The target is the bacterial peptide methionine sulfoxide reductase MsrB, and the binder is a 70-residue minibinder.

Target sequence: MTDVKKTDAEWREELTPEQYAVCRCGGTEAPFTGEYWDTKTPGTYHCAGCGAPLFSSDTKYESGSGWPSFWDAIDENAVAEKTDTSHGMVRTEILCAKCDSHLGHVFPDGPQPTGFRYCTNSASLKLEPHDK

Starting binder sequence: REELKKKFREFMLERYKDFALFADAELEKFLNENVKSEEDRLIARLEFGEAMFILFEQIMQIIKEFEKLV

Modelled complex:
């Protein structure tokens, strides 16, 4: 949390209203509407808020959910976890470890090798395509 | 059989997707006709997103229970 320090006004200026609502306020974009739910482009997904690398396209998979889904983070320090008891459920929120932007949630219903599904909002991500 | 598990999963996920797309289009029509504030429209879209997230998790639970039976 201490790596990136911006005021709320600075976040509002730098992010679109949708990005702000998702990244800073914990909103959830509608399924099948985001930029990346069906993207197959090889590359690295960075935090929309601070630019930190979060996920590799190598772990991206089709979950059927309508949101970008990954079976692992890009490394062990990229994504922080926090218990979320909102809406009468117990879920594990995932956040950018560097700036605390809300990414989505992680679930134990994912594929091998990890068994996890990192369910993310496109509004929290920015894809940097790999050159081939 | 594994083929039946796969067919049921595909069936359920396709129906979920069909509903999500239909509901999204209907919400957009309602908002365009009744809500002038872009901020209020965004709030409604995010509430819809959260509702659909909950629905998807229930769909996954149903699929999981079916796979245990076959």
């Amino acid at each position: 949390m201490t790596d990136v320090k911006k005021t709320d006004a600075e976040w509002r200026e730098e992010l679109t209203p949708e990005q702000y609502a998702v990244c800073r306020c914990g909103g959830t974009e509608a399924p099948f509407t985001g930029e990346y739910w069906d993207t197959k482009t090889p590359g690295t997904y960075h935090c929309a808020g601070c630019g930190a690398p979060l996920f590799s396209s190598d772990t991206k998979y089709e979950s059927g959910s309508g949101w970008p889904s990954f079976w692992d983070a890009i490394d062990e320090n990229a994504v922080a976890e926090k218990t979320d008891t909102s809406h009468g459920m117990v879920r594990t929120e995932i956040l950018c470890a560097k700036c605390d932007s809300h990414l989505g949630h992680v679930f134990p219903d994912g594929p091998q090798p990890t068994g996890f599904r990192y369910c993310t909002n496109s509004a929290s991500l920015k894809l940097e395509p790999h050159d081939k | 059989r594994e083929e039946l598990k796969k067919k049921f999963r595909e069936f359920m996920l396709e129906r979920y997707k069909d509903f999500a797309l239909f509901a999204d289009a209907e919400l957009e029509k309602f908002l365009n006709e009744n809500v002038k504030s872009e901020e209020d429209r965004l709030i409604a879209r995010l509430e819809f997103g959260e509702a659909m997230f909950i629905l998807f998790e229930q769909i996954m639970q149903i699929i999981k229970e079916f796979e245990k039976l076959v």

The structures and the binding effects described here are all computed by structure-based prediction; none has been measured.

The first step tests the substitution M60E in helix 2 of the binder, and predicted affinity stays about the same. In the starting design, M60 only grazes the target's D109. The glutamate sits near that same aspartate, placing two negative charges close together. That should be mildly unfavorable, but the original contact was so slight that there was little to lose or gain. The running best keeps M60.

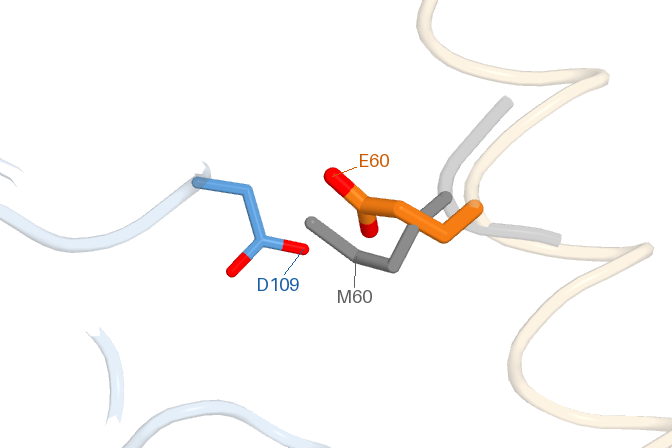
Close-up of M60E near the target's D109, with the old side chain in gray, the new one in orange and the target in blue. In every panel, a dashed line is a polar contact in that particular model; the text follows the consensus of the predictions, so the two can differ.

The next step makes the substitution K17Q in helix 1, and it is predicted to improve binding. K17 lies against the target's F32, and Q17 does the same, so the direct contact doesn't explain the gain. The model also shows new contacts from unchanged binder residues: F53 with the target's C119, I54 with H87, and F56 with R117. These may contribute, though the link to position 17 is uncertain. What is clear is that a neutral polar side chain can replace the charged lysine here. Q17 is carried forward.

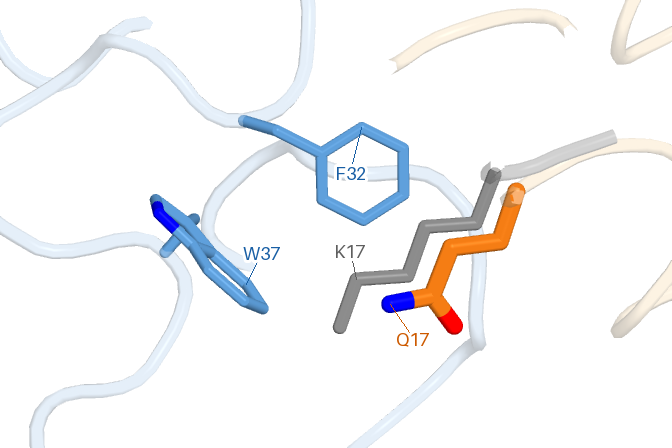
Close-up of K17Q beside the target's F32 and W37.

On that new background, F48V shortens a side chain in helix 2, and the substitution is predicted to impair binding. F48 rests on the target's A30, whereas V48 makes no lasting contact with the target. Two neighboring contacts also disappear, L46 with G27 and F53 with C119. The likely reason is size: valine is too small to fill the space the phenylalanine ring occupied. The running best keeps F48.

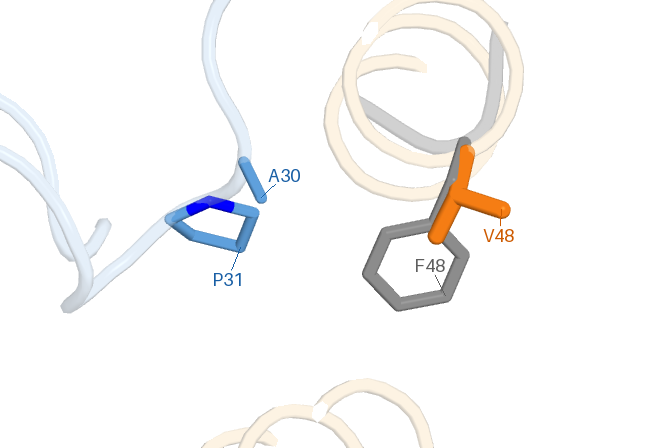
Close-up of F48V near the target's A30 and P31.

One position along, G49R puts a long, charged side chain where there was none, and predicted affinity decreases sharply. G49 lies close to the target's T28, E29, A30, P31 and W67, touching each only lightly. With arginine, the model no longer places this part of the interface with confidence, so no contacts can be read from it. A plausible inference is that the helix runs too near the target here to leave room for a large side chain. G49 stays.

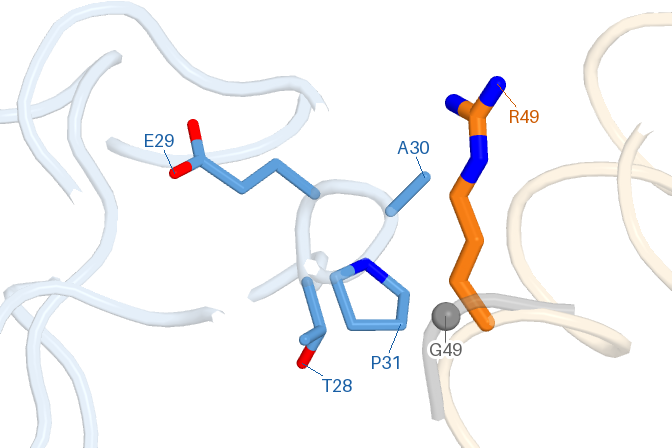
Close-up of G49R facing the target's T28, E29, A30 and P31.

Position 48 comes up again with F48M, a substitution that keeps more bulk than valine did. It underperforms the running best in silico. M48 only brushes the target's A30, which F48 covered more fully, and F53 again loses its contact with C119. Methionine is hydrophobic and fairly large but has no aromatic ring, so the flat face of phenylalanine may be what matters at this spot. F48 remains in place.

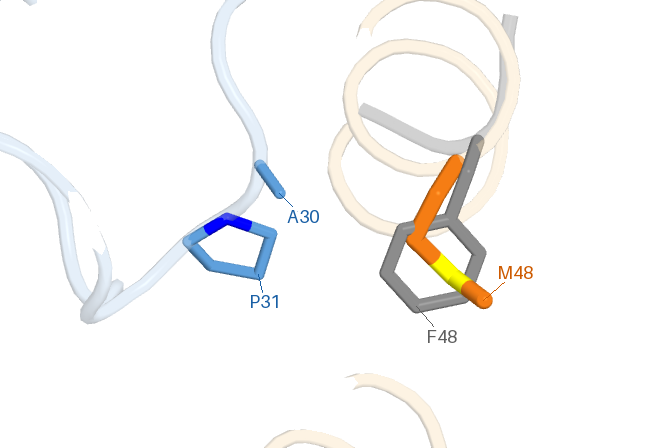
Close-up of F48M near the target's A30 and P31.

In helix 1, Y16R trades an aromatic side chain for a charged one, and it is predicted to weaken binding greatly. Y16 packs against the target's F32 and S65, and its side chain also hydrogen-bonds to the backbone of S65. R16 keeps only faint contact with G64 and S65. F56 shifts as well, gaining P31 and W67 but losing G64 and R117, while F53 loses C119. The simplest reading is that arginine replaces neither the ring's packing nor the hydrogen bond. Y16 is retained.

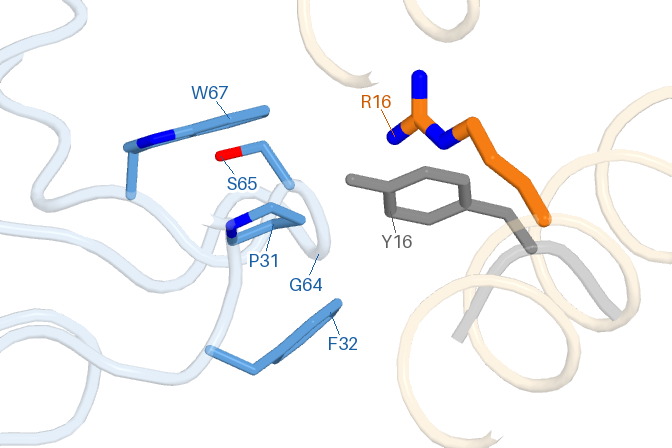
Close-up of Y16R among the target's P31, F32, G64, S65 and W67.

The substitution F56E introduces a negative charge in helix 2, and predicted affinity falls steeply. F56 packs on the target's G64, S65 and R117. E56 touches S65 and W67 and forms a salt bridge with R117, while the nearby E57 gains one with R91. So the design has more charge pairing, yet the prediction is much poorer. Presumably the new salt bridges don't repay the loss of a large hydrophobic ring. F56 stays in the running best.

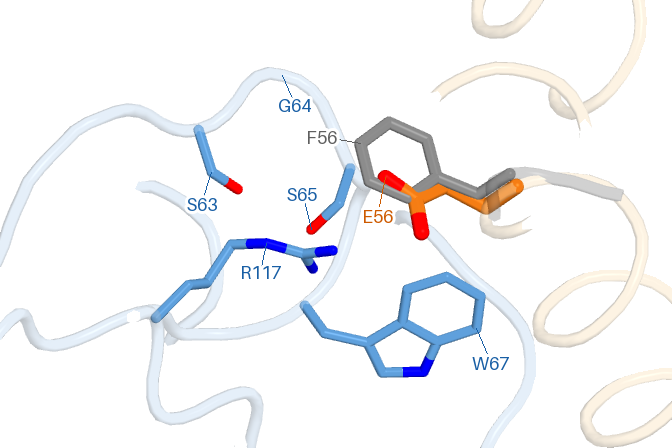
Close-up of F56E near the target's S63, G64, S65, W67 and R117.

Further up helix 2, L46K is predicted to diminish binding. L46 makes one modest contact, with the target's G27. K46 reaches much further, forming a salt bridge with E18 and touching A21, V22, G27, T28 and E29. Elsewhere, L42 trades E18 for A21, E50 gains T28, and F53 gains M89 but loses H105 and C119. The longer side chain may be accommodated only by disturbing its neighbors, which would explain why added contacts don't help. L46 is kept.

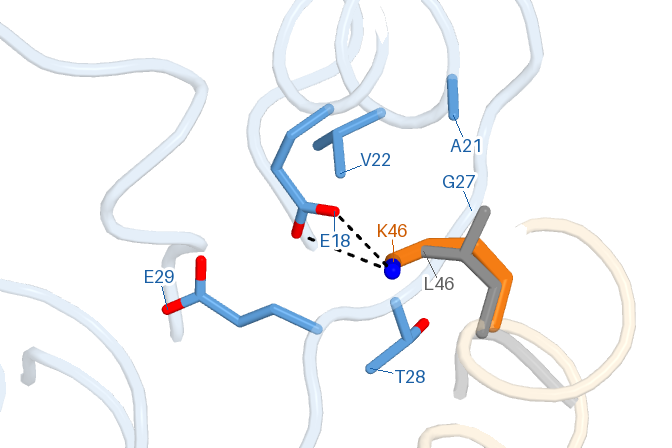
Close-up of L46K near the target's E18, A21, V22, G27, T28 and E29.

Back in helix 1, the substitution L13M makes no real difference to predicted affinity. Both L13 and M13 just reach the target's S63, at the margin of the interface. F56 loses its contact with G64 without visible cost. Leucine and methionine are both hydrophobic and similar in size, so a near tie is unsurprising. The running best is unchanged, with L13.

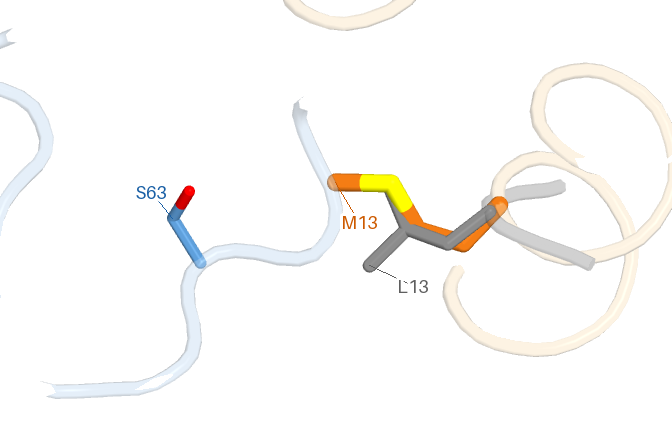
Close-up of L13M near the target's S63.

Position 46 is tested with an aromatic residue in L46Y, and the design falls far behind the running best in silico. Y46 spreads over the target's A21, V22, G27, T28 and E29, where L46 met only G27, and L42 loses its contact with E18. As with lysine, a longer list of contacts accompanies a poorer prediction. Tyrosine is considerably bulkier than leucine, so crowding is a reasonable guess. L46 holds its place.

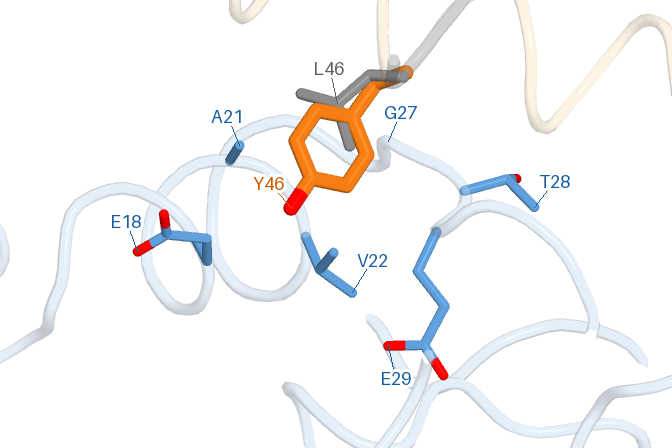
Close-up of L46Y near the target's E18, A21, V22, G27, T28 and E29.

The substitution E57A removes a charged side chain from helix 2 and leaves predicted binding about level. E57 packs on the target's F107 and forms a salt bridge with R117, but it also sits close to D109, which carries the same negative charge. A57 keeps only the contact with F107, while M52 gains one with W67. One favorable and one unfavorable charge interaction vanish together, which may be why the result barely moves. E57 stays.

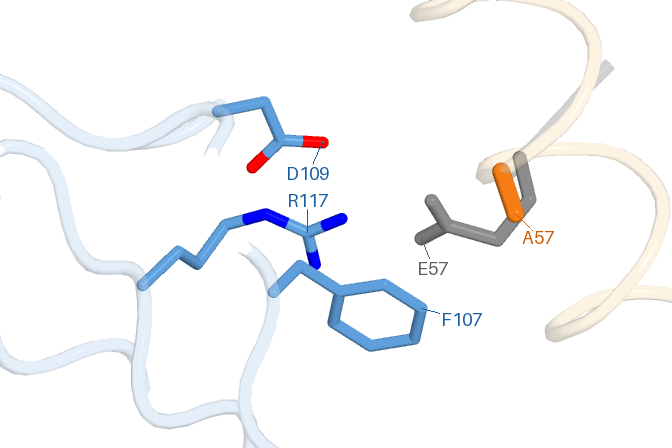
Close-up of E57A near the target's F107, D109 and R117.

Position 46 then receives phenylalanine. L46F is predicted to impair binding severely. F46 lies against the target's E18, A21, V22, G27, T28 and E29, a far broader footprint than that of L46. Meanwhile F53 loses H105 and C119, and I54 loses H87. Phenylalanine lacks tyrosine's hydroxyl, so that group can't be the whole problem; size remains the more likely one. L46 is kept again.

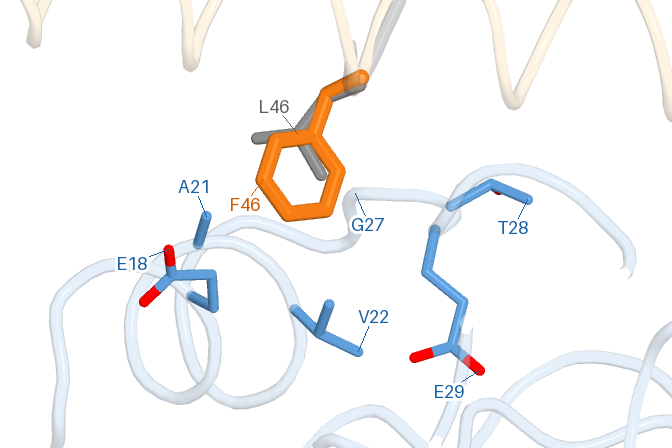
Close-up of L46F near the target's E18, A21, V22, G27, T28 and E29.

G49L asks whether an uncharged side chain fares better than arginine at the glycine position. Predicted affinity again drops by a large margin. The light contacts G49 makes with the target's T28, E29, A30, P31 and W67 give way to a model too uncertain to interpret. Because leucine carries no charge, charge alone can't account for both failures, whereas lack of space fits each of them. The running best retains G49.

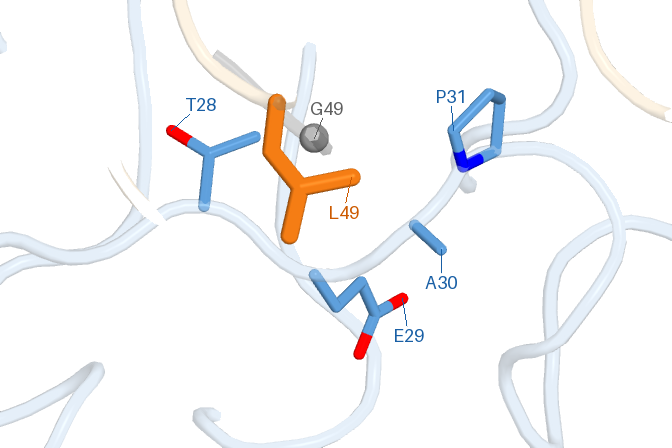
Close-up of G49L facing the target's T28, E29, A30 and P31.

At the edge of helix 1, the substitution L13E is predicted to weaken binding. L13 has only a marginal contact with the target's S63, and E13 has none that lasts. So small a loss doesn't fully explain the result. Methionine was tolerated here and glutamate is not, which suggests that this position prefers a hydrophobic side chain. L13 remains.

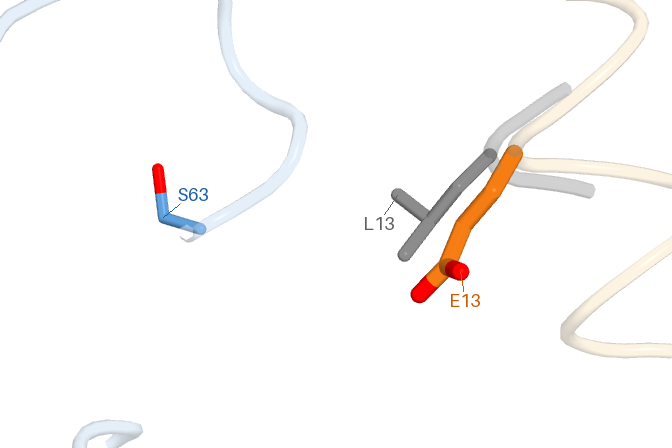
Close-up of L13E near the target's S63.

E50G strips away a whole side chain in helix 2, and predicted affinity holds about steady. E50 looks important on paper: it hydrogen-bonds to the target's T28, packs on H87 and forms a salt bridge with R91. G50 merely grazes T28, although L46 picks up a contact with that residue. Apparently these polar interactions add little overall in the prediction, perhaps because charged groups must give up water to form them. E50 is kept.

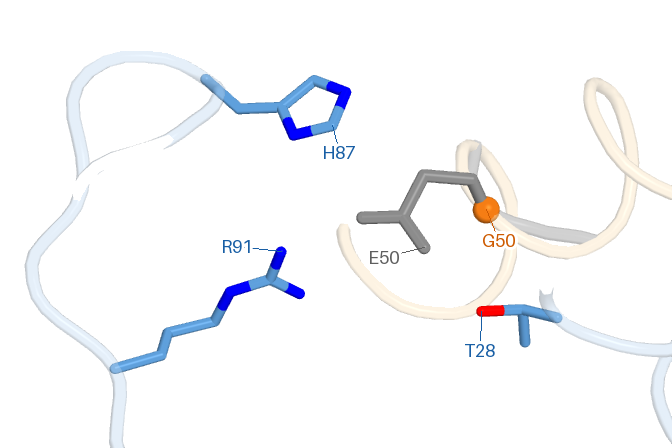
Close-up of E50G near the target's T28, H87 and R91.

The same position takes the opposite charge in E50R, and the outcome is once more about even with the running best. R50 packs on the target's H87 and hydrogen-bonds to it, but the contacts with T28 and R91 are gone. Losing a salt bridge to a positively charged arginine might be expected to hurt; here the new hydrogen bond may compensate. E50 stays in the running best.

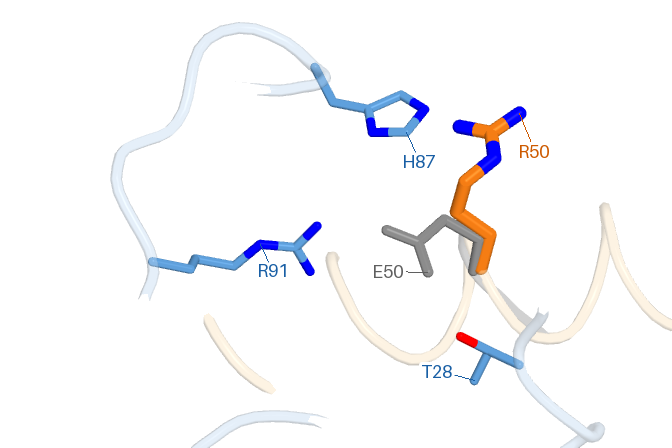
Close-up of E50R near the target's T28, H87 and R91.

The substitution F53Y adds a single hydroxyl group near the center of helix 2's contact surface, and it outperforms the running best in silico. F53 packs on the target's W67, R91, H105, F107 and C119. Y53 keeps all of these except R91, adds T28, and its side chain hydrogen-bonds to the backbone of H105 and C119. M52 also gains W67. The probable benefit is that tyrosine preserves the aromatic packing while satisfying polar backbone groups. Y53 joins Q17 in the running best.

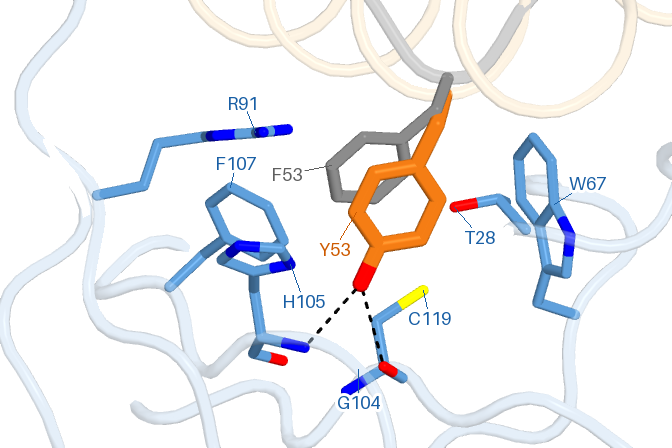
Close-up of F53Y among the target's T28, W67, R91, G104, H105, F107 and C119.

With Y53 in place, E57A is tested afresh, and predicted affinity is again about the same. In this background E57 packs on the target's R91 and F107, while A57 retains only a faint touch on F107. The repeated tie suggests that this side chain contributes little net binding in the model, whichever residue occupies position 53. E57 is left as it was.

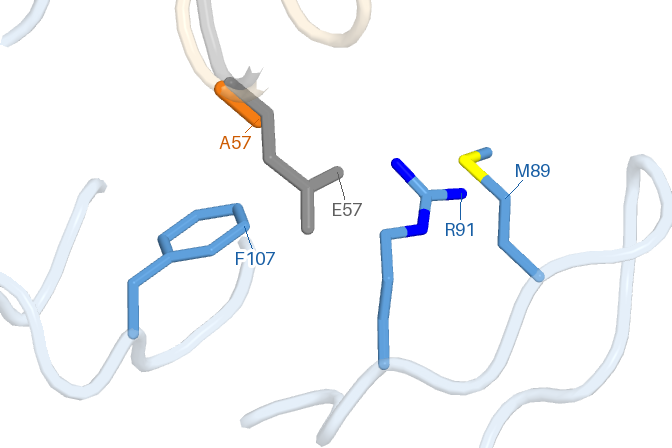
Close-up of E57A near the target's M89, R91 and F107.

The last step places a proline in helix 2 with L42P, and it is predicted to diminish binding drastically. L42 packs on the target's P17 and E18; P42 has no steady contact with either. Proline also fits poorly within a helix, so the damage may extend beyond the lost leucine to the shape of the helix itself. The running best keeps L42.

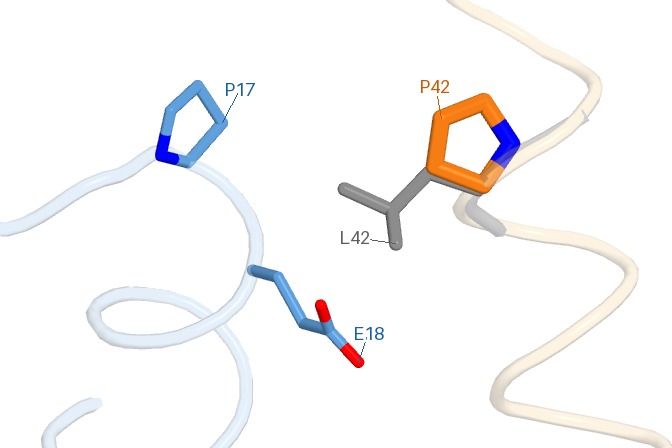
Close-up of L42P near the target's P17 and E18.

The overall best is therefore the starting design with K17Q and F53Y, and its predicted affinity is far higher than that of the start.

Final binder sequence: REELKKKFREFMLERYQDFALFADAELEKFLNENVKSEEDRLIARLEFGEAMYILFEQIMQIIKEFEKLV

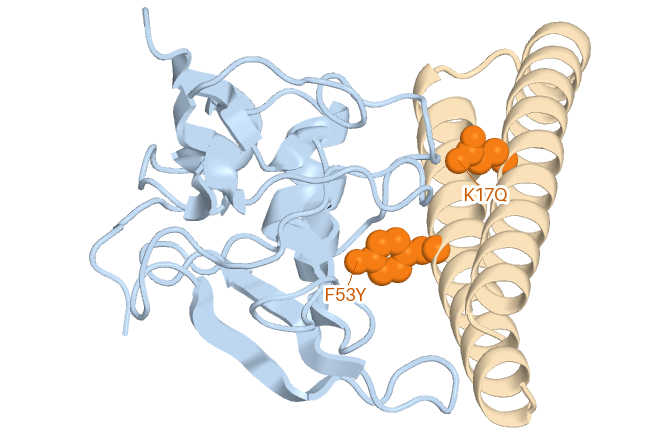
The whole final complex, with the target in pale blue, the binder in pale orange and the side chains that differ from the start, Q17 and Y53, as orange spheres.

Taken together, the predictions favor a binder that meets this target with two helices and a mostly hydrophobic, aromatic surface. Position 53 carries much of the interface: an aromatic ring suits the pocket formed by the target's W67, H105, F107 and C119, and tyrosine's added hydrogen bonds to the backbone make it the better choice. Aromatic side chains also look valuable at 16, 48 and 56, where every replacement tried was predicted to cost affinity, including a glutamate at 56 that gained a salt bridge.

Shape matters just as much. Position 49 favors glycine, since both larger residues tried there did badly. Position 46 favors leucine: lysine, tyrosine and phenylalanine all touched more of the target and all fared worse, a reminder that counting contacts isn't enough. Position 42 should avoid proline, though no other residue was tried there. At the margin, position 13 accepts leucine or methionine but not glutamate, and position 17 favors glutamine over lysine for reasons the contacts leave open.

Positions 50, 57 and 60 are more forgiving. Their substitutions changed little, even when salt bridges were lost, so they offer freedom to adjust other properties of the binder. For this target, the predictions favor well-fitted aromatic packing with a few hydrogen bonds to the backbone, and they advise against relying on surface charge or forcing bulk into tight spots.